The target is a PD-(D/E)XK nuclease superfamily protein from Bacillaceae.

Target sequence: MLAEIHGKISSDGSNLSERLEDQLTANVFGTLRYLPFHKGIQPLLSSAVFFSPATQTVFQKGLATQNDEFIGEKVTFWSKRERSEMDVWLELDHLTIGIEVKYHSSLSSDDQLEREALDLLADKKQTPKFLLLLGKEPEVNMMAKRAIEERKLPSGVHFGYMSWQEVFMQLMHMQKDETLNEFERLMLKDLVALLRKKGFERFQGFQHLSYPIVEYGSYFCFHSDEQFFHFDVSRIEKGRYYEFH

Starting minibinder: DEEIINELVQQAEDVFELDTIDEQIAALQEVKAEAKREYKTGDPELQFILDRLMNQIEFLIDWLEEKKRAQQ

Here is the predicted structure of the unmutated complex.
């Protein structure tokens, strides 16, 4: 429905992978925007990973201090701006957030994230500006690190990422909220079932339990085995873990 | 702060050396409880990381509960 309203599904020969990506975007964010902020969008976005503690603190505080619980009309999809078309744009009380969604696509070789960041920076609202890359592990981590290392992003925009696997784990956690009414519970159940069918249920080890160090001369180490495995307790590998030396 | 996280992660990973699913669940609940105690006295940076850790432990507990039901 939402993807059709925005003209994302057409008979013009669009890439099937891109159409499935747009449907996933519309289903997850289109459903969650109907929930009160603290039951939907807030817990989902709380899983976002940033490359500094200061950035993470600003983001988490902005989410926590949101006054308006009914933000459905503040979530816009495929917003065309001067330089880009952001998949999801959120105008919260204390944050402005743009989300670029990837599902089956790889990082573009163009300047897509830079153009999106410039459109966020050009926005007239004086809230802190955040650009989030949402994609699959391990690829989203590599794309996010590359984006930081290339240093093309403007200094007025905070950059971070989320994984679809983390989104799935967060949706599972959200289902345990005992204040959910019947409709809210069914909405979350359907989203969990959707992501399970897409294969995002697999545990990839303990992840994102430290802040990455971007300064030269500092050592950080992911003790990571990025093996993709079925959920088998006897074969769980150690997750990613940053070490400071 | 990093030492706290490292110790909790190691405890959580060591749980899978236990023989039974019931023991593994109980041990993960204990690690989660310890993480929650550290959360109460932590600064915001530690609190954020501990919240992530607790969510990941909770996910593993849910998975083990499903495995337990499938064996019954």
């Amino acid at each position: 429905m939402l993807a059709e309203i925005h003209g994302k599904i057409s008979s013009d020969g669009s890439n099937l992978s891109e159409r499935l990506e747009d449907q996933l975007t519309a289903n997850v964010f289109g459903t969650l925007r109907y929930l009160p902020f603290h039951k939907g969008i807030q817990p989902l976005l709380s899983s976002a990973v940033f490359f500094s503690p200061a950035t993470q603190t600003v983001f988490q505080k902005g989410l926590a201090t949101q006054n308006d619980e009914f933000i459905g009309e503040k979530v816009t999809f495929w917003s065309k701006r001067e330089r880009s078309e952001m998949d999801v744009w959120l105008e919260l009380d204390h944050l402005t957030i743009g989300i670029e969604v990837k599902y089956h696509s790889s990082l573009s070789s163009d300047d897509q994230l830079e153009r999106e960041a410039l459109d966020l920076l050009a926005d007239k609202k004086q809230t802190p500006k955040f650009l989030l890359l949402l994609g699959k592990e391990p690829e989203v981590n590599m794309m996010a690190k590359r984006a930081i290392e290339e240093r093309k992003l403007p200094s007025g925009v905070h950059f971070g990422y989320m994984s679809w696997q983390e989104v799935f784990m967060q949706l599972m956690h959200m289902q345990k909220d005992e204040t959910l009414n019947e409709f809210e519970r069914l909405m979350l159940k359907d989203l969990v079932a959707l992501l399970r069918k897409k294969g995002f249920e697999r545990f990839q080890g303990f992840q994102h339990l430290s802040y990455p160090i971007v300064e030269y001369g500092s050592y950080f180490c992911f003790h990571s085995d990025e093996q993709f495995f079925h959920f088998d307790v006897s074969r769980i590998e150690k997750g990613r873990y940053y070490e400071f030396h | 702060d990093e030492e706290i996280i490292n110790e909790l992660v190691q405890q959580a990973e060591d749980v899978f050396e236990l023989d039974t699913i019931d023991e593994q669940i109980a041990a993960l609940q204990e690690v989660k409880a310890e993480a929650k105690r550290e959360y109460k006295t932590g600064d915001p940076e530690l609190q954020f990381i501990l919240d992530r850790l607790m969510n990941q432990i909770e996910f593993l507990i849910d998975w083990l509960e499903e495995k337990k039901r499938a064996q019954q």

Every structure and outcome here is computed, and none is measured.

## Design 1

Q: Should we worry that Phe16Asn, in the binder's first helix, might wreck binding?

A: Yes, binding is predicted to worsen. Neither this design nor the start docks reliably, so contacts cannot say why, though losing a large nonpolar ring may matter. Phe16 stays.

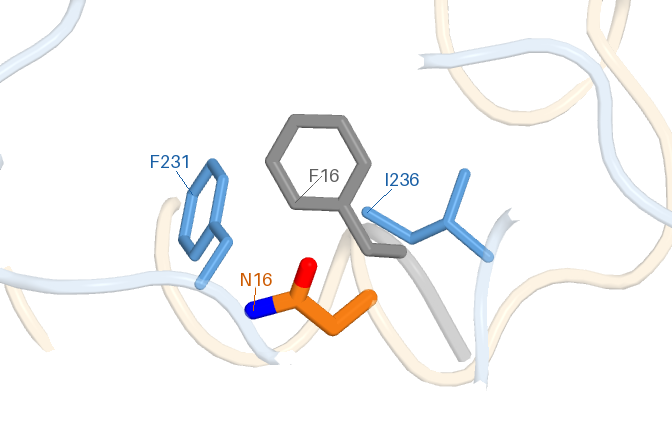
Phe16Asn is overlaid near target Phe231 and Ile236, with the old side chain gray, the new orange and target residues blue. Each close-up shows one of several predicted models, with close polar atoms joined by dashes; some don't hold up in repeat predictions, and the text doesn't count them.

## Design 2

Q: In the model, does Phe59Ser + Trp63Phe, in the third helix, tighten or loosen the complex?

A: It loosens it. Both edits shrink aromatic side chains, but without a dependable pose or separate tests, neither can take the blame. We keep the start.

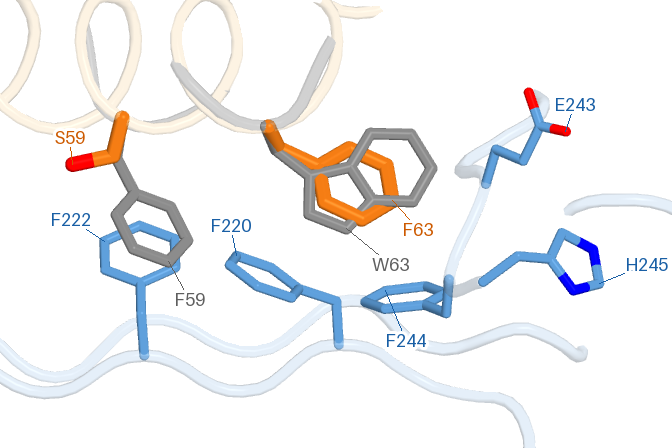
Phe59Ser + Trp63Phe is overlaid near target Phe220, Phe222 and Phe244.

## Design 3

Q: What's the likely effect of Leu60Ile, in the third helix?

A: A predicted loss in binding. Isoleucine keeps the bulk but branches nearer the backbone, which helices tolerate less well. The placement remains too uncertain to confirm that explanation, and the edit is dropped.

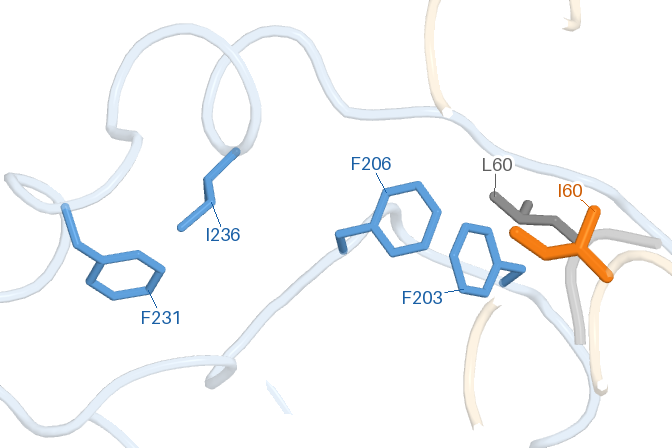
Leu60Ile appears with target Phe203, Phe206 and Phe231.

## Design 4

Q: Is Lys67Arg, late in the third helix, cause for worry?

A: No, it seems to leave predicted binding alone. The positive charge is preserved, and the arginine only grazes target Val233. The start remains the best design so far.

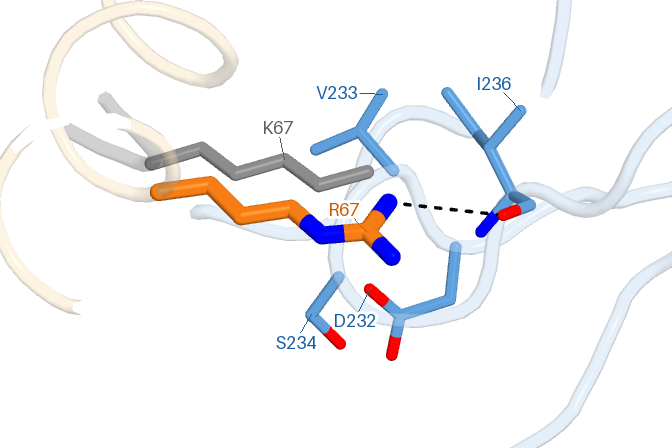
Lys67Arg appears with target Asp232 and Val233.

## Design 5

Q: Does Gln56Leu, midway along the binder's third helix, tighten or loosen the modelled complex?

A: It loosens it. Leucine gives up an amide capable of hydrogen bonding, but no trustworthy pose shows whether that is the cause. The glutamine stays.

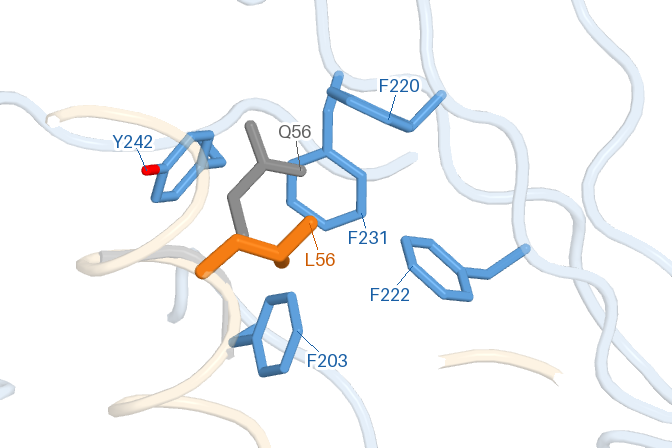
Gln56Leu is overlaid near target Phe203, Phe220 and Phe222.

## Design 6

Q: What should we expect from Glu2Val + Leu60Gly, in the first and third helices?

A: A large predicted gain. The binder now settles into a defined position, with its Val2 against target Tyr211 and its Gly60 just brushing target Phe203. Valine may suit the aromatic ring better than a charged glutamate, while glycine may leave room that leucine and isoleucine deny. We cannot divide the credit, and both edits carry forward.

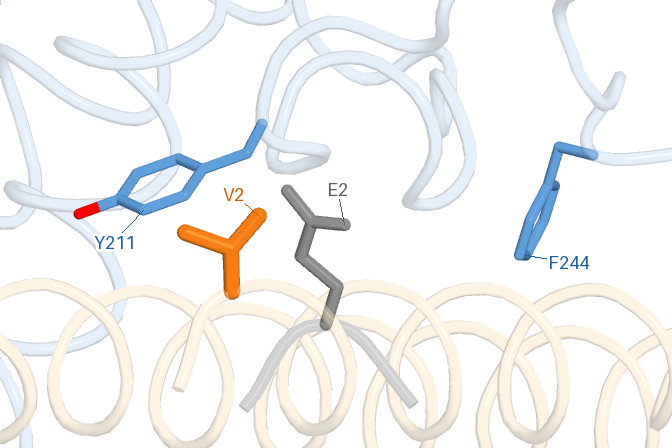
Glu2Val appears with target Tyr211 and Phe244.

## Design 7

Q: Should we fear for binding with Phe48Trp + Ile57Met, both in the third helix?

A: Yes, it is predicted to worsen sharply. In the best design so far, binder Phe48 rests on target Gln56 and Gln60, and binder Ile57 on target Phe206. After the edits, reliable docking disappears. Both replacements are hydrophobic, so shape probably matters at one or both sites. Neither is kept.

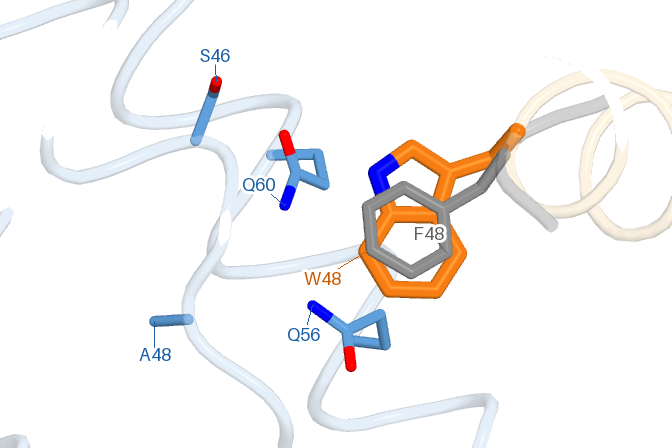
Phe48Trp is laid onto the earlier pose beside target Ala48, Gln56 and Gln60.

## Design 8

Q: Does Asn55Trp + Ala70Met, in the third helix, tighten or loosen the complex?

A: Neither; modelled binding is about the same. Trp55 leans on target His173, which the asparagine only skimmed, and Met70 finds target Phe244. However, the binder shifts, and its Phe59 leaves target Phe168 and Met172. Gains and losses may cancel, and the pair is set aside.

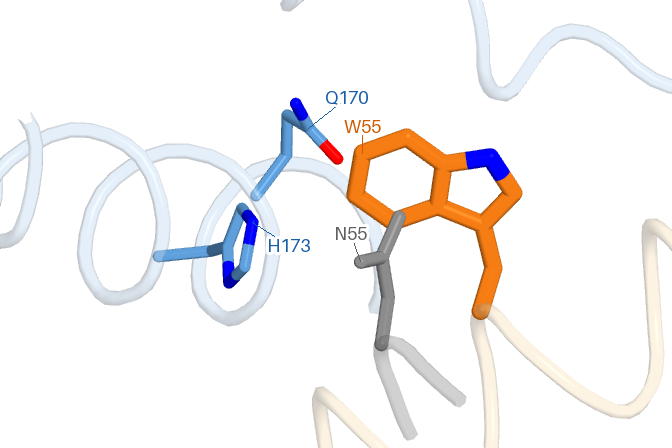
Asn55Trp appears with target Gln170 and His173.

## Design 9

Q: What's the likely effect of Glu45Phe + Ala70Asn, at opposite ends of the third helix?

A: A gain in predicted binding. Binder Glu45 hardly reached target Pro53 and Thr57, whereas Phe45 nestles against target Pro53, Gln56 and Tyr211. Proline and tyrosine rings are good partners for an aromatic face. Nearby, binder Phe48 adds contacts with target Ser47 and Val49. Position 70 has no lasting partner before or after, so Phe45 is the likelier cause, though untested alone. Both edits carry forward.

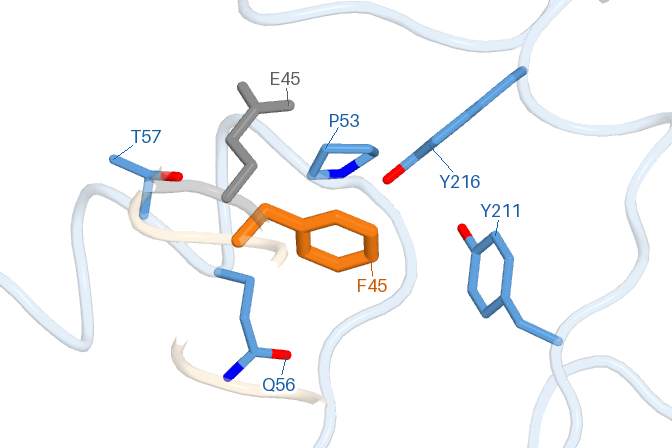
Glu45Phe appears with target Pro53, Gln56 and Tyr211.

## Design 10

Q: Should Phe45Ile + Asp62Phe, in the third helix, worry us?

A: Yes, predicted binding falls steeply. Ile45 keeps target Pro53 and Gln56 but trades Tyr211 for Phe222. Binder position 62 gives up a salt bridge with target Lys176 for nonpolar contact with Met172. Either exchange could be costly, and both edits are dropped.

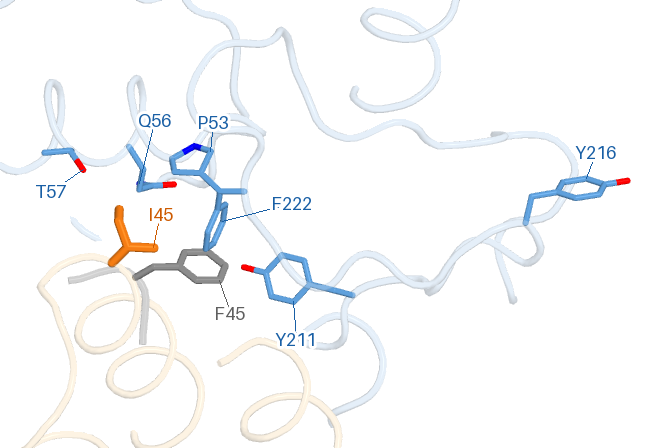
Phe45Ile appears with target Pro53, Tyr211 and Phe222.

## Design 11

Q: In the model, does Val2Ile + Phe59Leu, in the first and third helices, tighten or loosen the complex?

A: It loosens it greatly. Ile2 makes only glancing contact with target Tyr211, where valine sat snugly. Binder Phe59 spanned target Phe168, Met169 and Phe203, but leucine reaches only Met169, suggesting that this patch needs a broad ring. The effects are not separated, and neither edit stays.

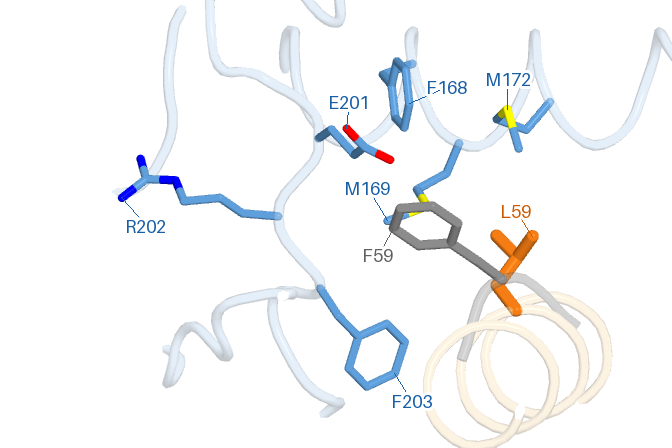
Phe59Leu appears with target Phe168, Met169 and Phe203.

## Design 12

Q: What is Glu13Gln, in the first helix, likely to do?

A: Weaken binding, by prediction. Both side chains hydrogen-bond to the backbone of target Phe206 and lie against Gln207, so these contacts do not explain the loss. Glu13 stays.

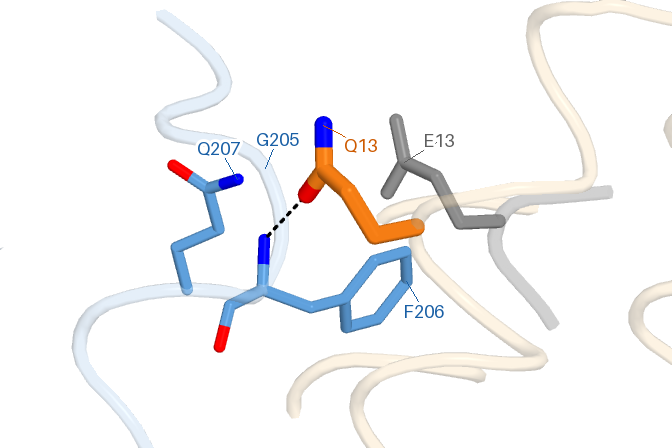
Glu13Gln appears with target Gly205, Phe206 and Gln207.

## Design 13

Q: Need we worry that Ile5Asn, in the first helix, might spoil binding?

A: No, it is predicted to enhance it. The isoleucine had no consistent partner, while the asparagine hydrogen-bonds to the backbone of target Leu209. That bond plausibly outweighs the one lost between binder Asn55 and target Gln170. This becomes the best design so far.

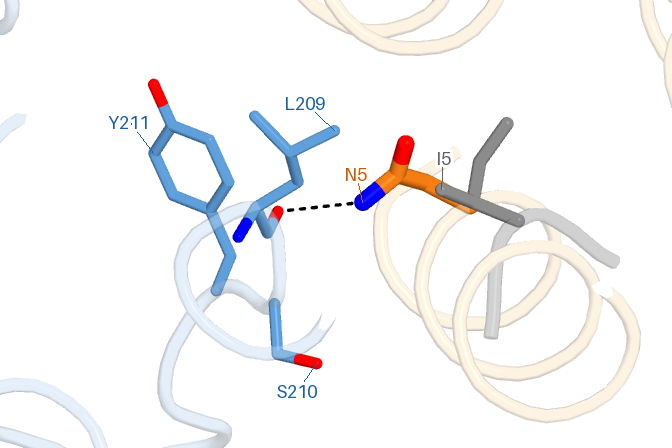
Ile5Asn appears with target Leu209, Ser210 and Tyr211.

## Design 14

Q: Does Glu13Met + Glu66Arg, in the first and third helices, tighten or loosen the complex?

A: Neither; computed binding is roughly unchanged. Met13 lies against target Phe206 and Gln207 without glutamate's hydrogen bond, and position 66 still has no steady partner. The binder shifts, losing its Asn5 bond but pairing the backbone of its Val2 and Ile4 with target Ile213 and Tyr211, which may compensate. The edits are not kept.

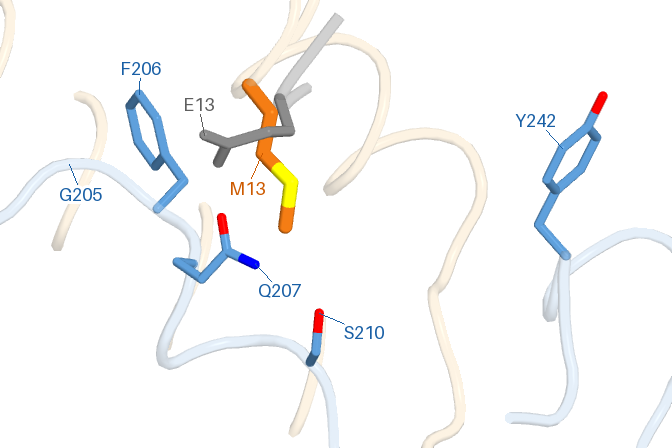
Glu13Met appears with target Phe206 and Gln207.

## Design 15

Q: What's the likely effect of Phe59Ile + Glu66Asp, in the third helix?

A: A large predicted loss. Ile59 holds target Met169 and Phe203 and adds His173 but, like leucine, misses Phe168. Asp66 sits near target Glu201, where like charges may repel. The binder also moves, and its Pro44 leaves target Thr57 and Lys61. Either edit could be responsible, and both are dropped.

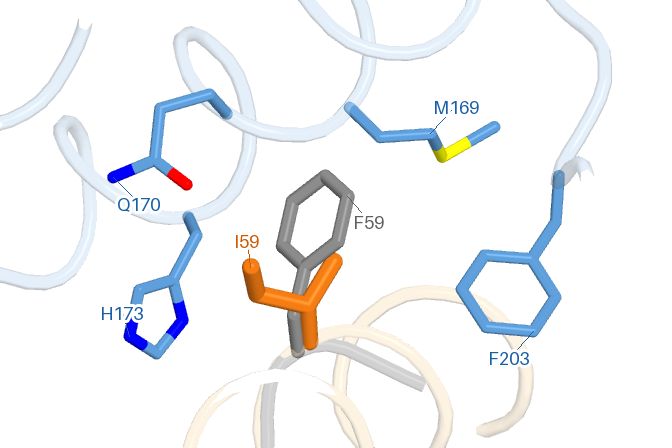
Phe59Ile is overlaid near target Met169, His173 and Phe203.

## What the predictions favor

Design 13 ranks best overall, carrying Glu2Val + Ile5Asn + Glu45Phe + Leu60Gly + Ala70Asn. Its interface is modelled with confidence, and its predicted binding is far better than the start's.

Its sequence: DVEINNELVQQAEDVFELDTIDEQIAALQEVKAEAKREYKTGDPFLQFILDRLMNQIEFGIDWLEEKKRNQQ

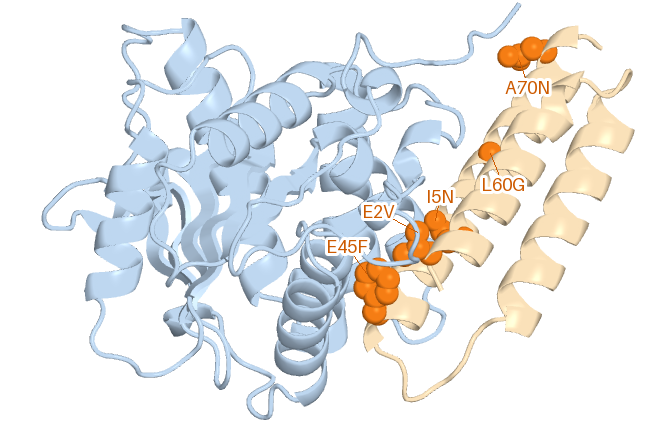
The whole complex shows the target in pale blue and the binder in pale orange, with side chains that differ from the start as orange spheres.

The predictions favor a binder that covers the target's hydrophobic residues from Phe203 to Tyr211. Binder Phe16, Phe59 and Trp63 bring aromatic rings to target Phe203. Binder Val9, Leu28 and Ile57 meet target Phe206, while binder Val2, Phe45 and Ile49 gather around target Tyr211. Phenylalanine is the preferred shape at binder positions 45, 48 and 59, and glycine at 60, although these preferences rest mainly on paired edits.

Polar side chains are favored where they have partners. Binder Asn5, Asn6, Glu13 and Gln56 hydrogen-bond to the target's backbone, and binder Arg52 and Asp62 form salt bridges with target Glu166 and Lys176.

The predictions argue against shrinking the interface's aromatic rings or making binder Gln56 nonpolar. More tentatively, they disfavor enlarging binder Phe48, giving up the Asp62 salt bridge, or bringing a negative charge close to target Glu201.